# Designing a minibinder for a winged helix protein

A phenylalanine in a loop, just past a helix rich in leucine and alanine, marks this site on a winged helix DNA-binding protein from uncultured Novosphingobium sp. The binder has 68 residues in three helices. All structures and binding effects described here are computed predictions, not experimental results.

Target: MIADERARELLRAAFDLFSDEPLIDPVETASSPSRPRDRIDFAEKLYNLRSARAETFGHDLFGEPAWDILLDLFIQKGRGRRVSVTSACIASNVPATTALRWISILGDRGLIEKRNDPEDKRRTFLEISERGLREMTHFLTNLSSSRESDNGRP

Starting binder: PPFTSAEHDEAAAQLMDRVEALRDEVRGSSPELARGLADLRLKLKRASYNRGSARNFRIFQEINRRLQ

Predicted starting complex, target first:
């Protein structure tokens, strides 16, 4: 079948393209996140662990979109990257209409802020607020102090 | 930066949608290919979480181009 041939070509191409480096997250022992970069790396491990849980058991069973958005915004801010509304919706792991409601709730609670792109007025970016940054930093520091593994639940 | 978070996420979402559509097309004729595509979709989902990866972005774009 033509579809079967396309599937084989796709799988071969994907195998070739991924062969340079494994896509499996390397296992690293996280040190205490006393430094800003170490906290960002720790937050990324927490985000990836949550995604692995959803991949294992299905996204339908777990819904923590506000937490996923906060983690993503914390990580991206620490890495100097802008986050579009579309990107935040994808990070939430729920449909965009539901994600937009949570973005609004997070903004209303002062945990995130919307910013306009000065070069394109139709684009908005999201950023973790100063309060959100302080709260997330405190949370991640206390979590790693308890010596828990990378089992980050919101 | 060579790409934005939005460009990365669009490429990843488009690719995963196309892989799922192809998986549906082959499910009746080849269970083996359908399983391979399911495994690929899982790998793509994991890779999409690393939104700053230029390597992953280039992979998403190349595979999407081949699926055009």
């Amino acid at each position: 079948m033509i579809a079967d041939e396309r599937a084989r070509e796709l799988l071969r191409a994907a195998f070739d393209l991924f062969s340079d480096e494994p896509l499996i997250d390397p296992v690293e022992t996280a040190s205490s996140p006393s430094r800003p970069r170490d906290r960002i790396d720790f937050a990324e491990k927490l985000y990836n662990l949550r995604s692995a849980r959803a991949e294992t058991f299905g996204h339908d069973l777990f819904g923590e979109p506000a937490w996923d958005i906060l983690l993503d915004l914390f990580i991206q801010k620490g890495r100097g990257r802008r986050v579009s509304v579309t990107s935040a919706c994808i990070a939430s792991n729920v449909p965009a209409t539901t994600a937009l409601r949570w973005i609004s709730i997070l903004g209303d609670r002062g945990l995130i802020e919307k910013r306009n792109d000065p070069e394109d007025k139709r684009r908005t970016f999201l950023e973790i607020s100063e309060r959100g940054l302080r709260e997330m930093t405190h949370f991640l520091t206390n979590l790693s102090s308890s010596r828990e593994s990378d089992n980050g639940r919101p | 930066p060579p790409f934005t978070s939005a460009e990365h996420d669009e490429a990843a979402a488009q690719l995963m949608d196309r892989v799922e559509a192809l998986r549906d097309e082959v499910r009746g004729s080849s269970p083996e290919l359908a399983r391979g595509l399911a495994d690929l979709r899982l790998k793509l989902k994991r890779a999409s979480y690393n939104r700053g990866s230029a390597r992953n972005f280039r992979i998403f774009q190349e595979i999407n181009r081949r699926l055009q």

Each trial edits the running best and is compared with it. Edited residues always belong to the binder.

## Trial 1

Leu15, in helix 1 with no steady target contact, becomes Ala. Predicted binding is stronger, and the edit is kept. Ala15 has no lasting contact either, but the pose shifts and the binder's Ile63 leaves the target's Ala14 and Leu17. The benefit may be indirect.

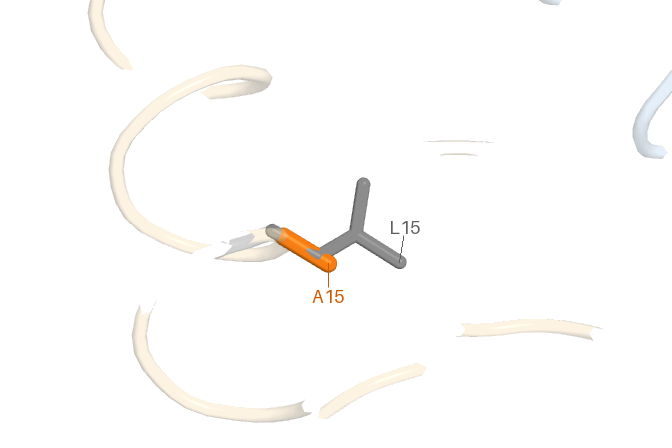
Leu15 to Ala, with the old side chain gray and the new orange; target residues, blue in other close-ups, are too distant to draw. Each close-up shows one of several predicted models, with close polar atoms joined by dashes; only those that persist from model to model count as bonds in the text.

## Trial 2

Ser53, a loop residue without a steady target partner, becomes Asn. The variant scores level with the running best and is set aside. Asn53 also finds no partner, and contacts gained elsewhere as the pose shifts bring no net benefit.

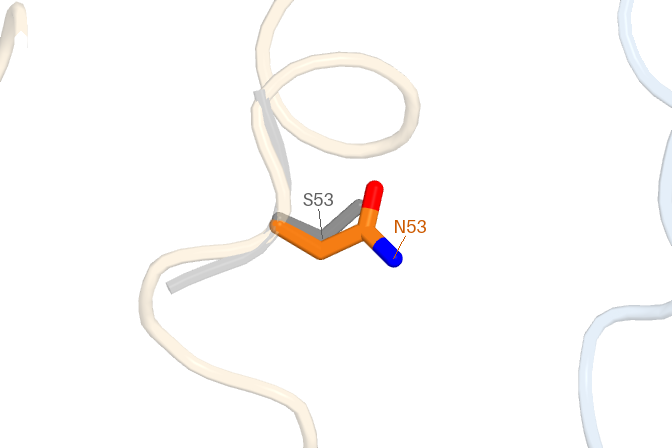
Ser53 to Asn, with no target residue near enough to draw.

## Trial 3

Leu40 in helix 2, resting against the target's Leu10, Leu11 and Ala14, becomes Tyr. The variant scores far below the running best and is dropped. It cannot be placed reliably on the target; a large ring with a hydroxyl probably fits this nonpolar patch poorly.

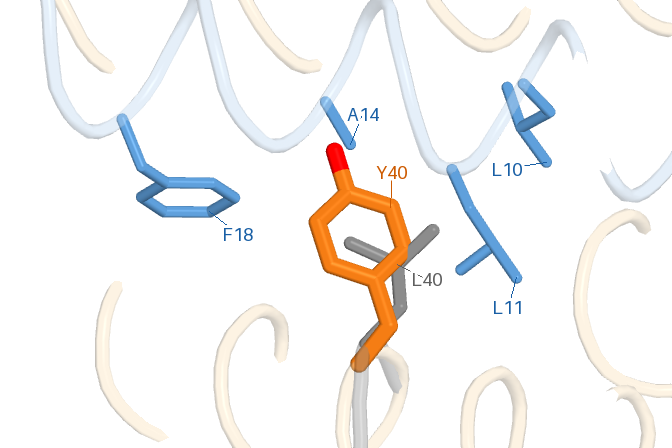
Leu40 to Tyr, laid onto the earlier pose beside the target's Leu10, Leu11, Ala14 and Phe18.

## Trial 4

The edits are Met16 to Glu in helix 1 and Arg41 to Met in helix 2, where neither old residue steadily touches the target. The modelled interface improves, and both carry forward. In a shifted pose, Glu16 hydrogen-bonds to the target's Ser87, Met41 lies against its Ser87 and Ile90, and the binder's Asp9 forms a salt bridge with target Arg79. Either edit could be responsible.

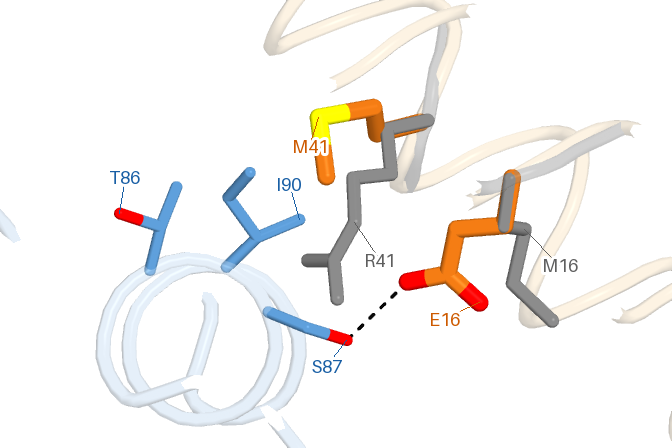
Met16 to Glu and Arg41 to Met, near the target's Thr86, Ser87 and Ile90.

## Trial 5

Leu42 in helix 2, touching the target's Ile90, becomes Met. The variant is predicted to bind worse and is discarded. Met42 keeps that contact, but the binder's Glu16 and Met41 lose target Ser87, and its Ala38 loses Ile90. Branched leucine may seat this helix better.

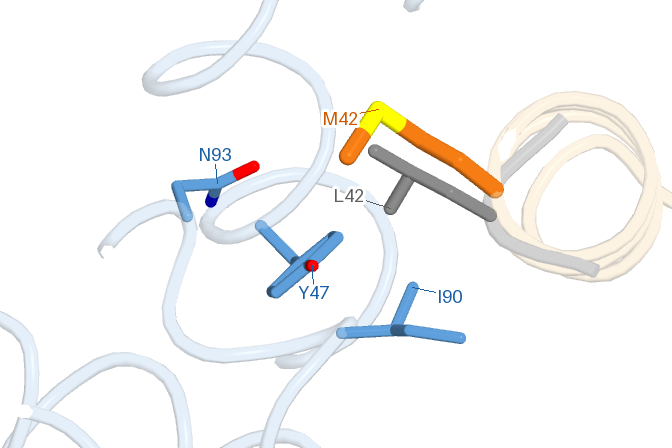
Leu42 to Met, with the target's Tyr47, Ile90 and Asn93.

## Trial 6

Lys45 becomes Ile and Asn50 becomes Lys. Lys45, in helix 2, pairs with the target's Asp72, hydrogen-bonds to its Ser87 and touches its Tyr47 and Ala91; loop residue Asn50 only grazes the target. Predicted binding is much weaker, and the running best stands. No trustworthy pose emerges. Losing the lysine's salt bridge is a plausible cause, though the edits are not separated.

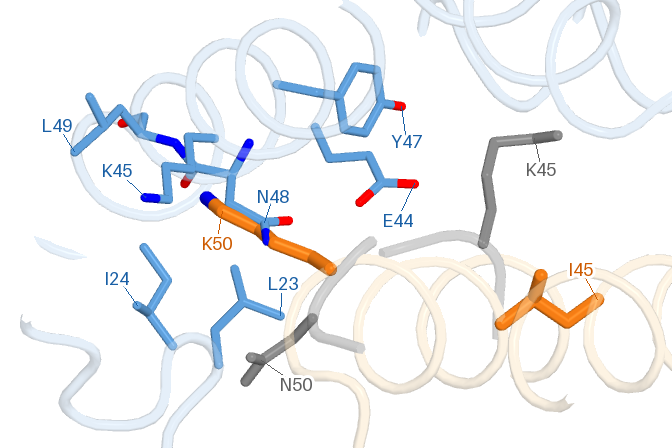
Lys45 to Ile and Asn50 to Lys, laid onto the earlier pose near target residues including Glu44, Tyr47 and Asn48.

## Trial 7

Glu25 in helix 1, brushing the target's Ala3, is shortened to Asp. Predicted binding is essentially unchanged, so Glu25 stays. Asp25 is equally peripheral. The hydrogen bond from the binder's Glu16 to target Ser87 disappears, suggesting it is dispensable.

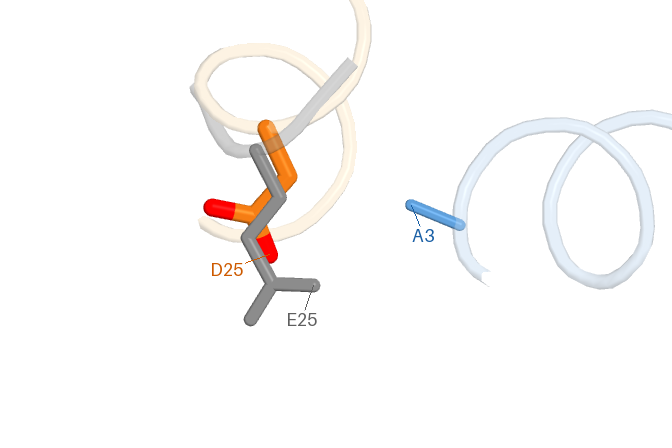
Glu25 to Asp, beside the target's Ala3.

## Trial 8

Arg46 and Arg51 both become Tyr. Arg46, in helix 2, hydrogen-bonds to the target's Ser51; loop residue Arg51 pairs with the target's Asp41 and Glu44, despite positive charges nearby. The modelled interface deteriorates, and neither edit is kept. Tyr46 touches the serine without bonding, and Tyr51 merely skims target Arg37. The lost polar links probably matter.

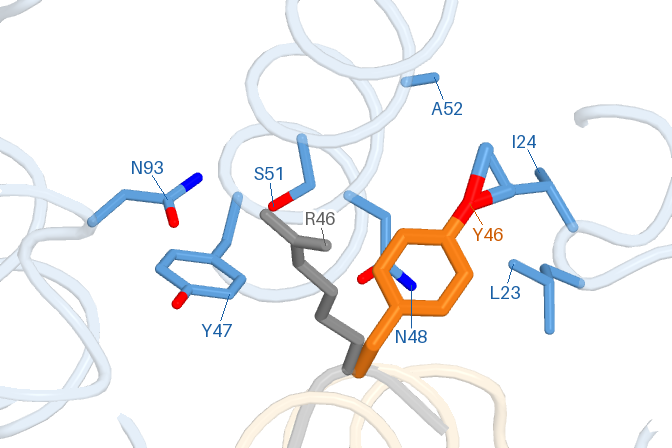
Arg46 to Tyr, with target residues including Tyr47, Asn48 and Ser51.

## Trial 9

Leu44 in helix 2, against the target's Phe18, becomes Ile, while Glu62 in helix 3, against its Leu17, becomes Arg. The pair scores about the same and is not adopted. Ile44 touches the ring only lightly, and Arg62 still meets Leu17, a nonpolar contact that probably depends little on charge.

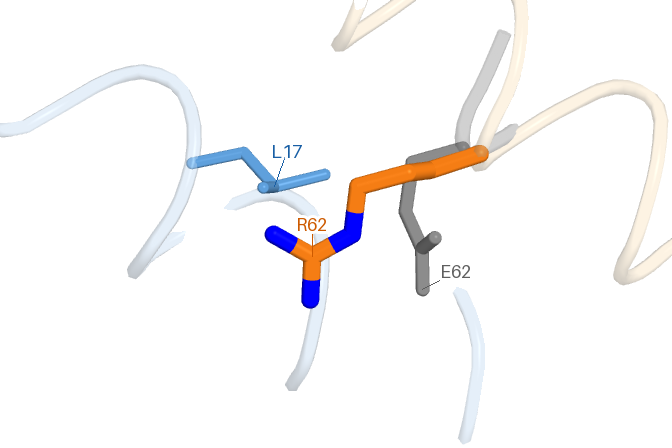
Glu62 to Arg, beside the target's Leu17.

## Trial 10

Glu16, hydrogen-bonded to the target's Ser87, reverts to Met, and Lys43 in helix 2, touching the target's Phe18, becomes Arg. Together they are predicted to destabilize the complex and are dropped. Met16 loses steady contact, while Arg43 keeps Phe18 and gains a salt bridge to target Glu21. An added salt bridge evidently guarantees nothing.

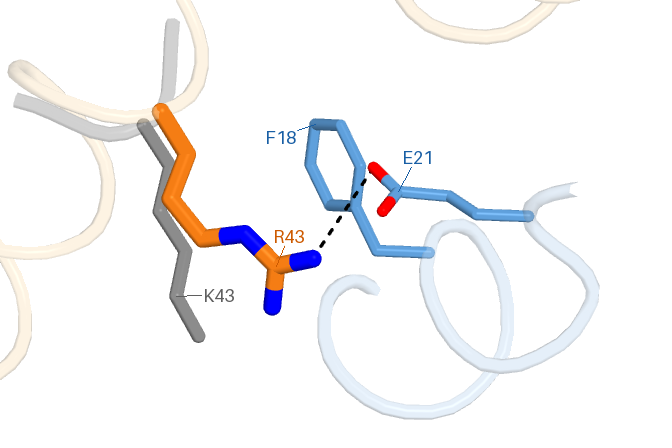
Lys43 to Arg, with the target's Phe18 and Glu21.

## Trial 11

Glu20 in helix 1, which hydrogen-bonds to the target's Ser84 and touches its Thr86, becomes Gln. The variant is predicted to bind far worse, so Glu20 remains. Gln20 keeps Thr86 but loses the hydrogen bond, and the binder's Asp9 and Ala13 lose their contacts with target Arg79 and Arg81, respectively. A charged carboxylate, the stronger acceptor, may hold this helix in position.

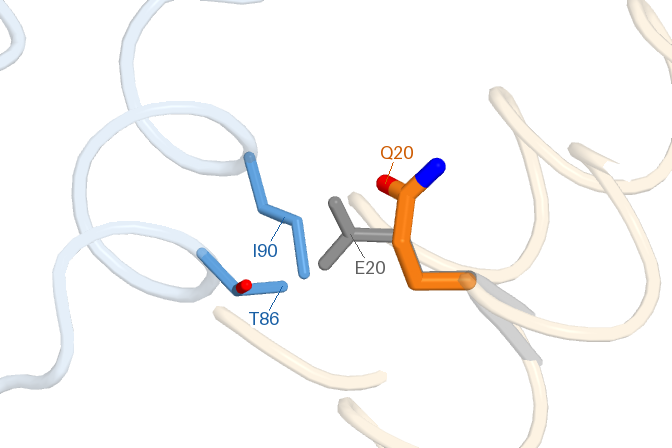
Glu20 to Gln, near the target's Thr86 and Ile90.

## Trial 12

Arg23 in helix 1, grazing the target's Thr86, becomes Tyr, and Arg46, bonded to the target's Ser51, becomes Asp. Predicted binding is weaker, and the running best is unchanged. Tyr23 settles against Thr86. Asp46 keeps the serine bond but sits near target Glu55, where repulsion may contribute to the loss.

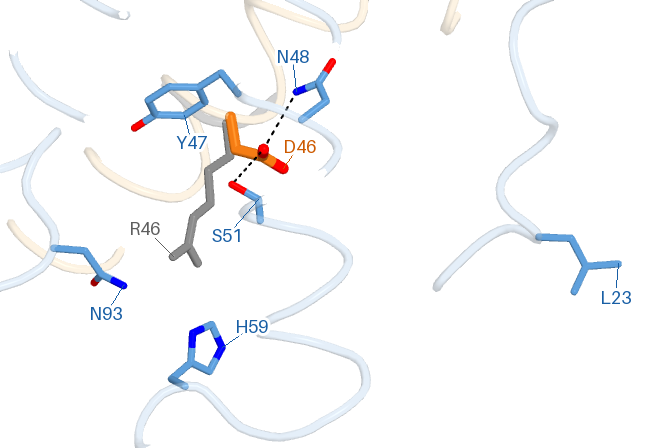
Arg46 to Asp, with target residues including Asn48, Ser51 and His59.

## Trial 13

Arg23, at the edge of the target's Thr86, becomes Phe. This edit is predicted to stabilize the complex and joins the running best. The ring lies against Thr86, plausibly covering its methyl group, and the binder's Ser48 gains a hydrogen bond to target Arg79. The gain comes even though the binder's Glu16 and Met41 release target Ser87.

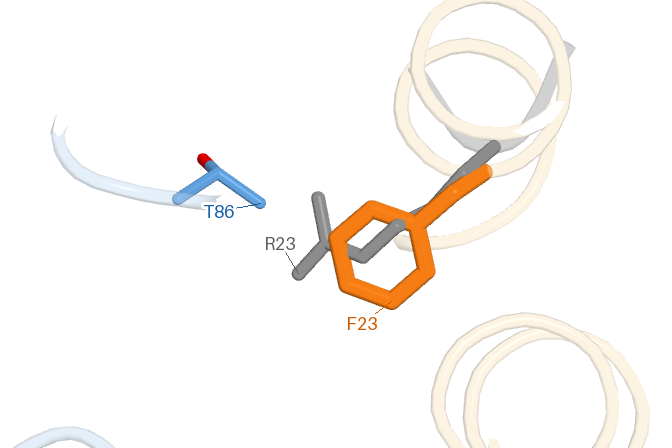
Arg23 to Phe, beside the target's Thr86.

## Trial 14

Tyr49 in helix 2 becomes Gly. The tyrosine nestles among the target's Glu44, Tyr47, Ile75 and Arg79 and hydrogen-bonds to its Asp72, Gln76 and Asn48. The modelled interface deteriorates sharply, and Tyr49 is retained. Gly49 makes only glancing contact, and the binder's Asp9 loses its salt bridge. Emptying this pocket likely removes an anchor.

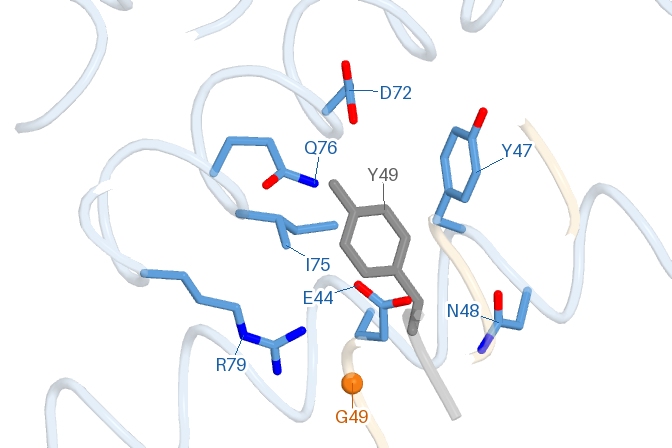
Tyr49 to Gly, amid target residues including Tyr47, Asp72, Ile75 and Gln76.

## Trial 15

In helix 3, Arg55 becomes Ile and Ile59 becomes Asp. Arg55 hydrogen-bonds to the target's backbone at Leu17 and Asp20; Ile59 touches its Leu17 and Phe18. The pair scores above the running best and carries forward. Ile55 rests on Asp20, while Asp59 keeps the old packing and bonds to the Phe18 backbone. The binder's Lys43, Ala47 and Asn50 also gain contacts along this target loop, so a better overall fit may explain the result.

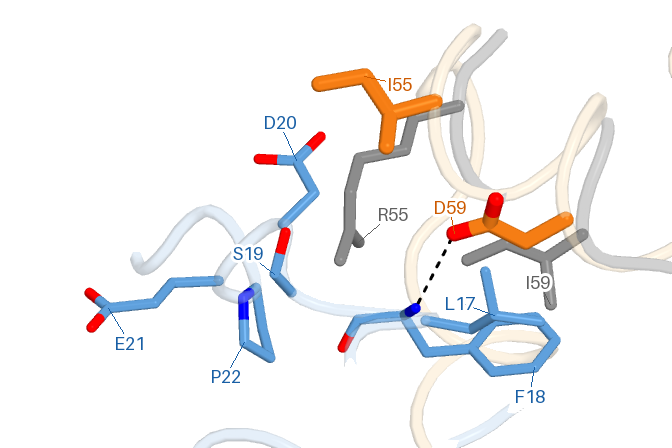
Arg55 to Ile and Ile59 to Asp, along the target's Leu17 through Pro22.

## Trial 16

Tyr49, hydrogen-bonded to the target's Asp72 and Gln76, becomes Phe, and Phe60 in helix 3, touching the target's Phe18, becomes Arg. Predicted binding is far weaker, and both are discarded. Phe49 fills the pocket but lacks those bonds; Arg60 still touches Phe18. The missing hydroxyl is a likely cause, though replacing Phe60 could also be costly.

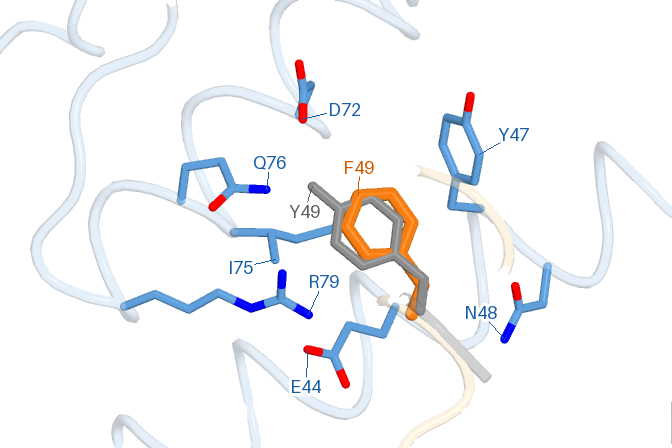
Tyr49 to Phe, with target residues including Tyr47, Asp72 and Gln76.

## Trial 17

Arg46, now paired with the target's Glu55 and bonded to its Ser51 and Asn48, becomes Lys. Leu67 in helix 3, on the target's Leu10, becomes Phe. The modelled interface is about as good as before, and neither edit is adopted. Both new residues keep the old contacts, probably because positive charge and nonpolar character are preserved.

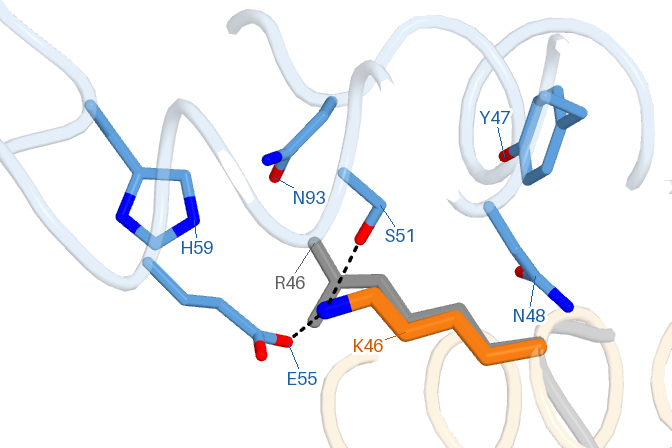
Arg46 to Lys, with target residues including Asn48, Ser51 and Glu55.

## Trial 18

In helix 2, Leu42, touching the target's Ile90 and Asn93, becomes Glu, and Leu44, on its Phe18, becomes Gln. The variant scores far below the running best and is dropped. Its pose is too uncertain to interpret, but polar groups likely suit these largely nonpolar contacts poorly.

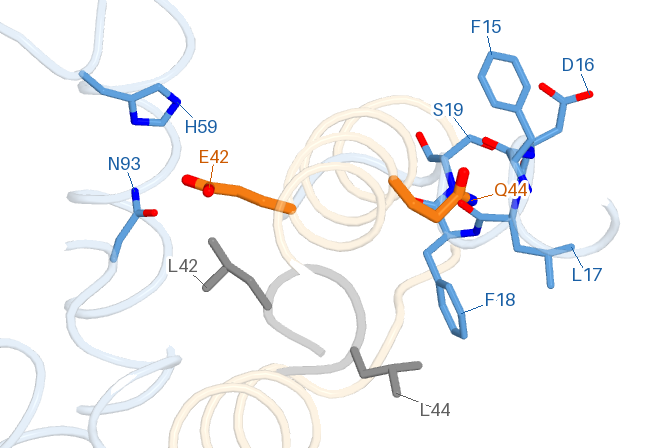
Leu42 to Glu and Leu44 to Gln, laid onto the earlier pose near target residues including Phe18, His59 and Asn93.

## What the predictions favor

The best design comes from trial 15 and carries Ala15, Glu16, Phe23, Met41, Ile55 and Asp59. It has a confidently modelled interface and is predicted to bind far better than the starting binder.

Final binder: PPFTSAEHDEAAAQAEDRVEALFDEVRGSSPELARGLADLMLKLKRASYNRGSAINFRDFQEINRRLQ

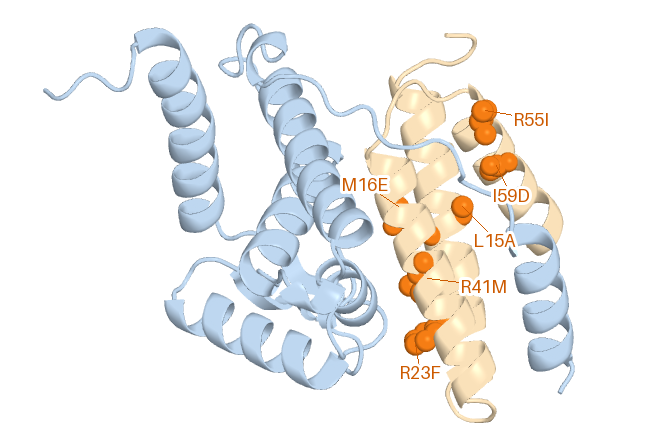
The final complex, with the target pale blue, the binder pale orange and side chains changed from the start as orange spheres.

The predictions favor nonpolar packing combined with specific polar anchors. The clearest binder preferences, from single edits, are Leu40 on the target's Leu10, Leu11 and Ala14; Tyr49 in the pocket by its Asp72 and Gln76; acidic Glu20 at its Ser84; Phe23 on its Thr86; Leu42 on its Ile90; and a small residue at position 15.

Paired edits give less certain support for Lys45 facing target Asp72, a positive residue at 46 near target Glu55, Arg51 by the target's Asp41 and Glu44, and an aliphatic residue at 44 against target Phe18. Glu16 with Met41, and Ile55 with Asp59, are supported as pairs.

The models disfavor a bulky ring at binder position 40, a neutral amide at 20 and an emptied pocket at 49, and probably also an acid at 46 or polar replacements for the leucines at 42 and 44.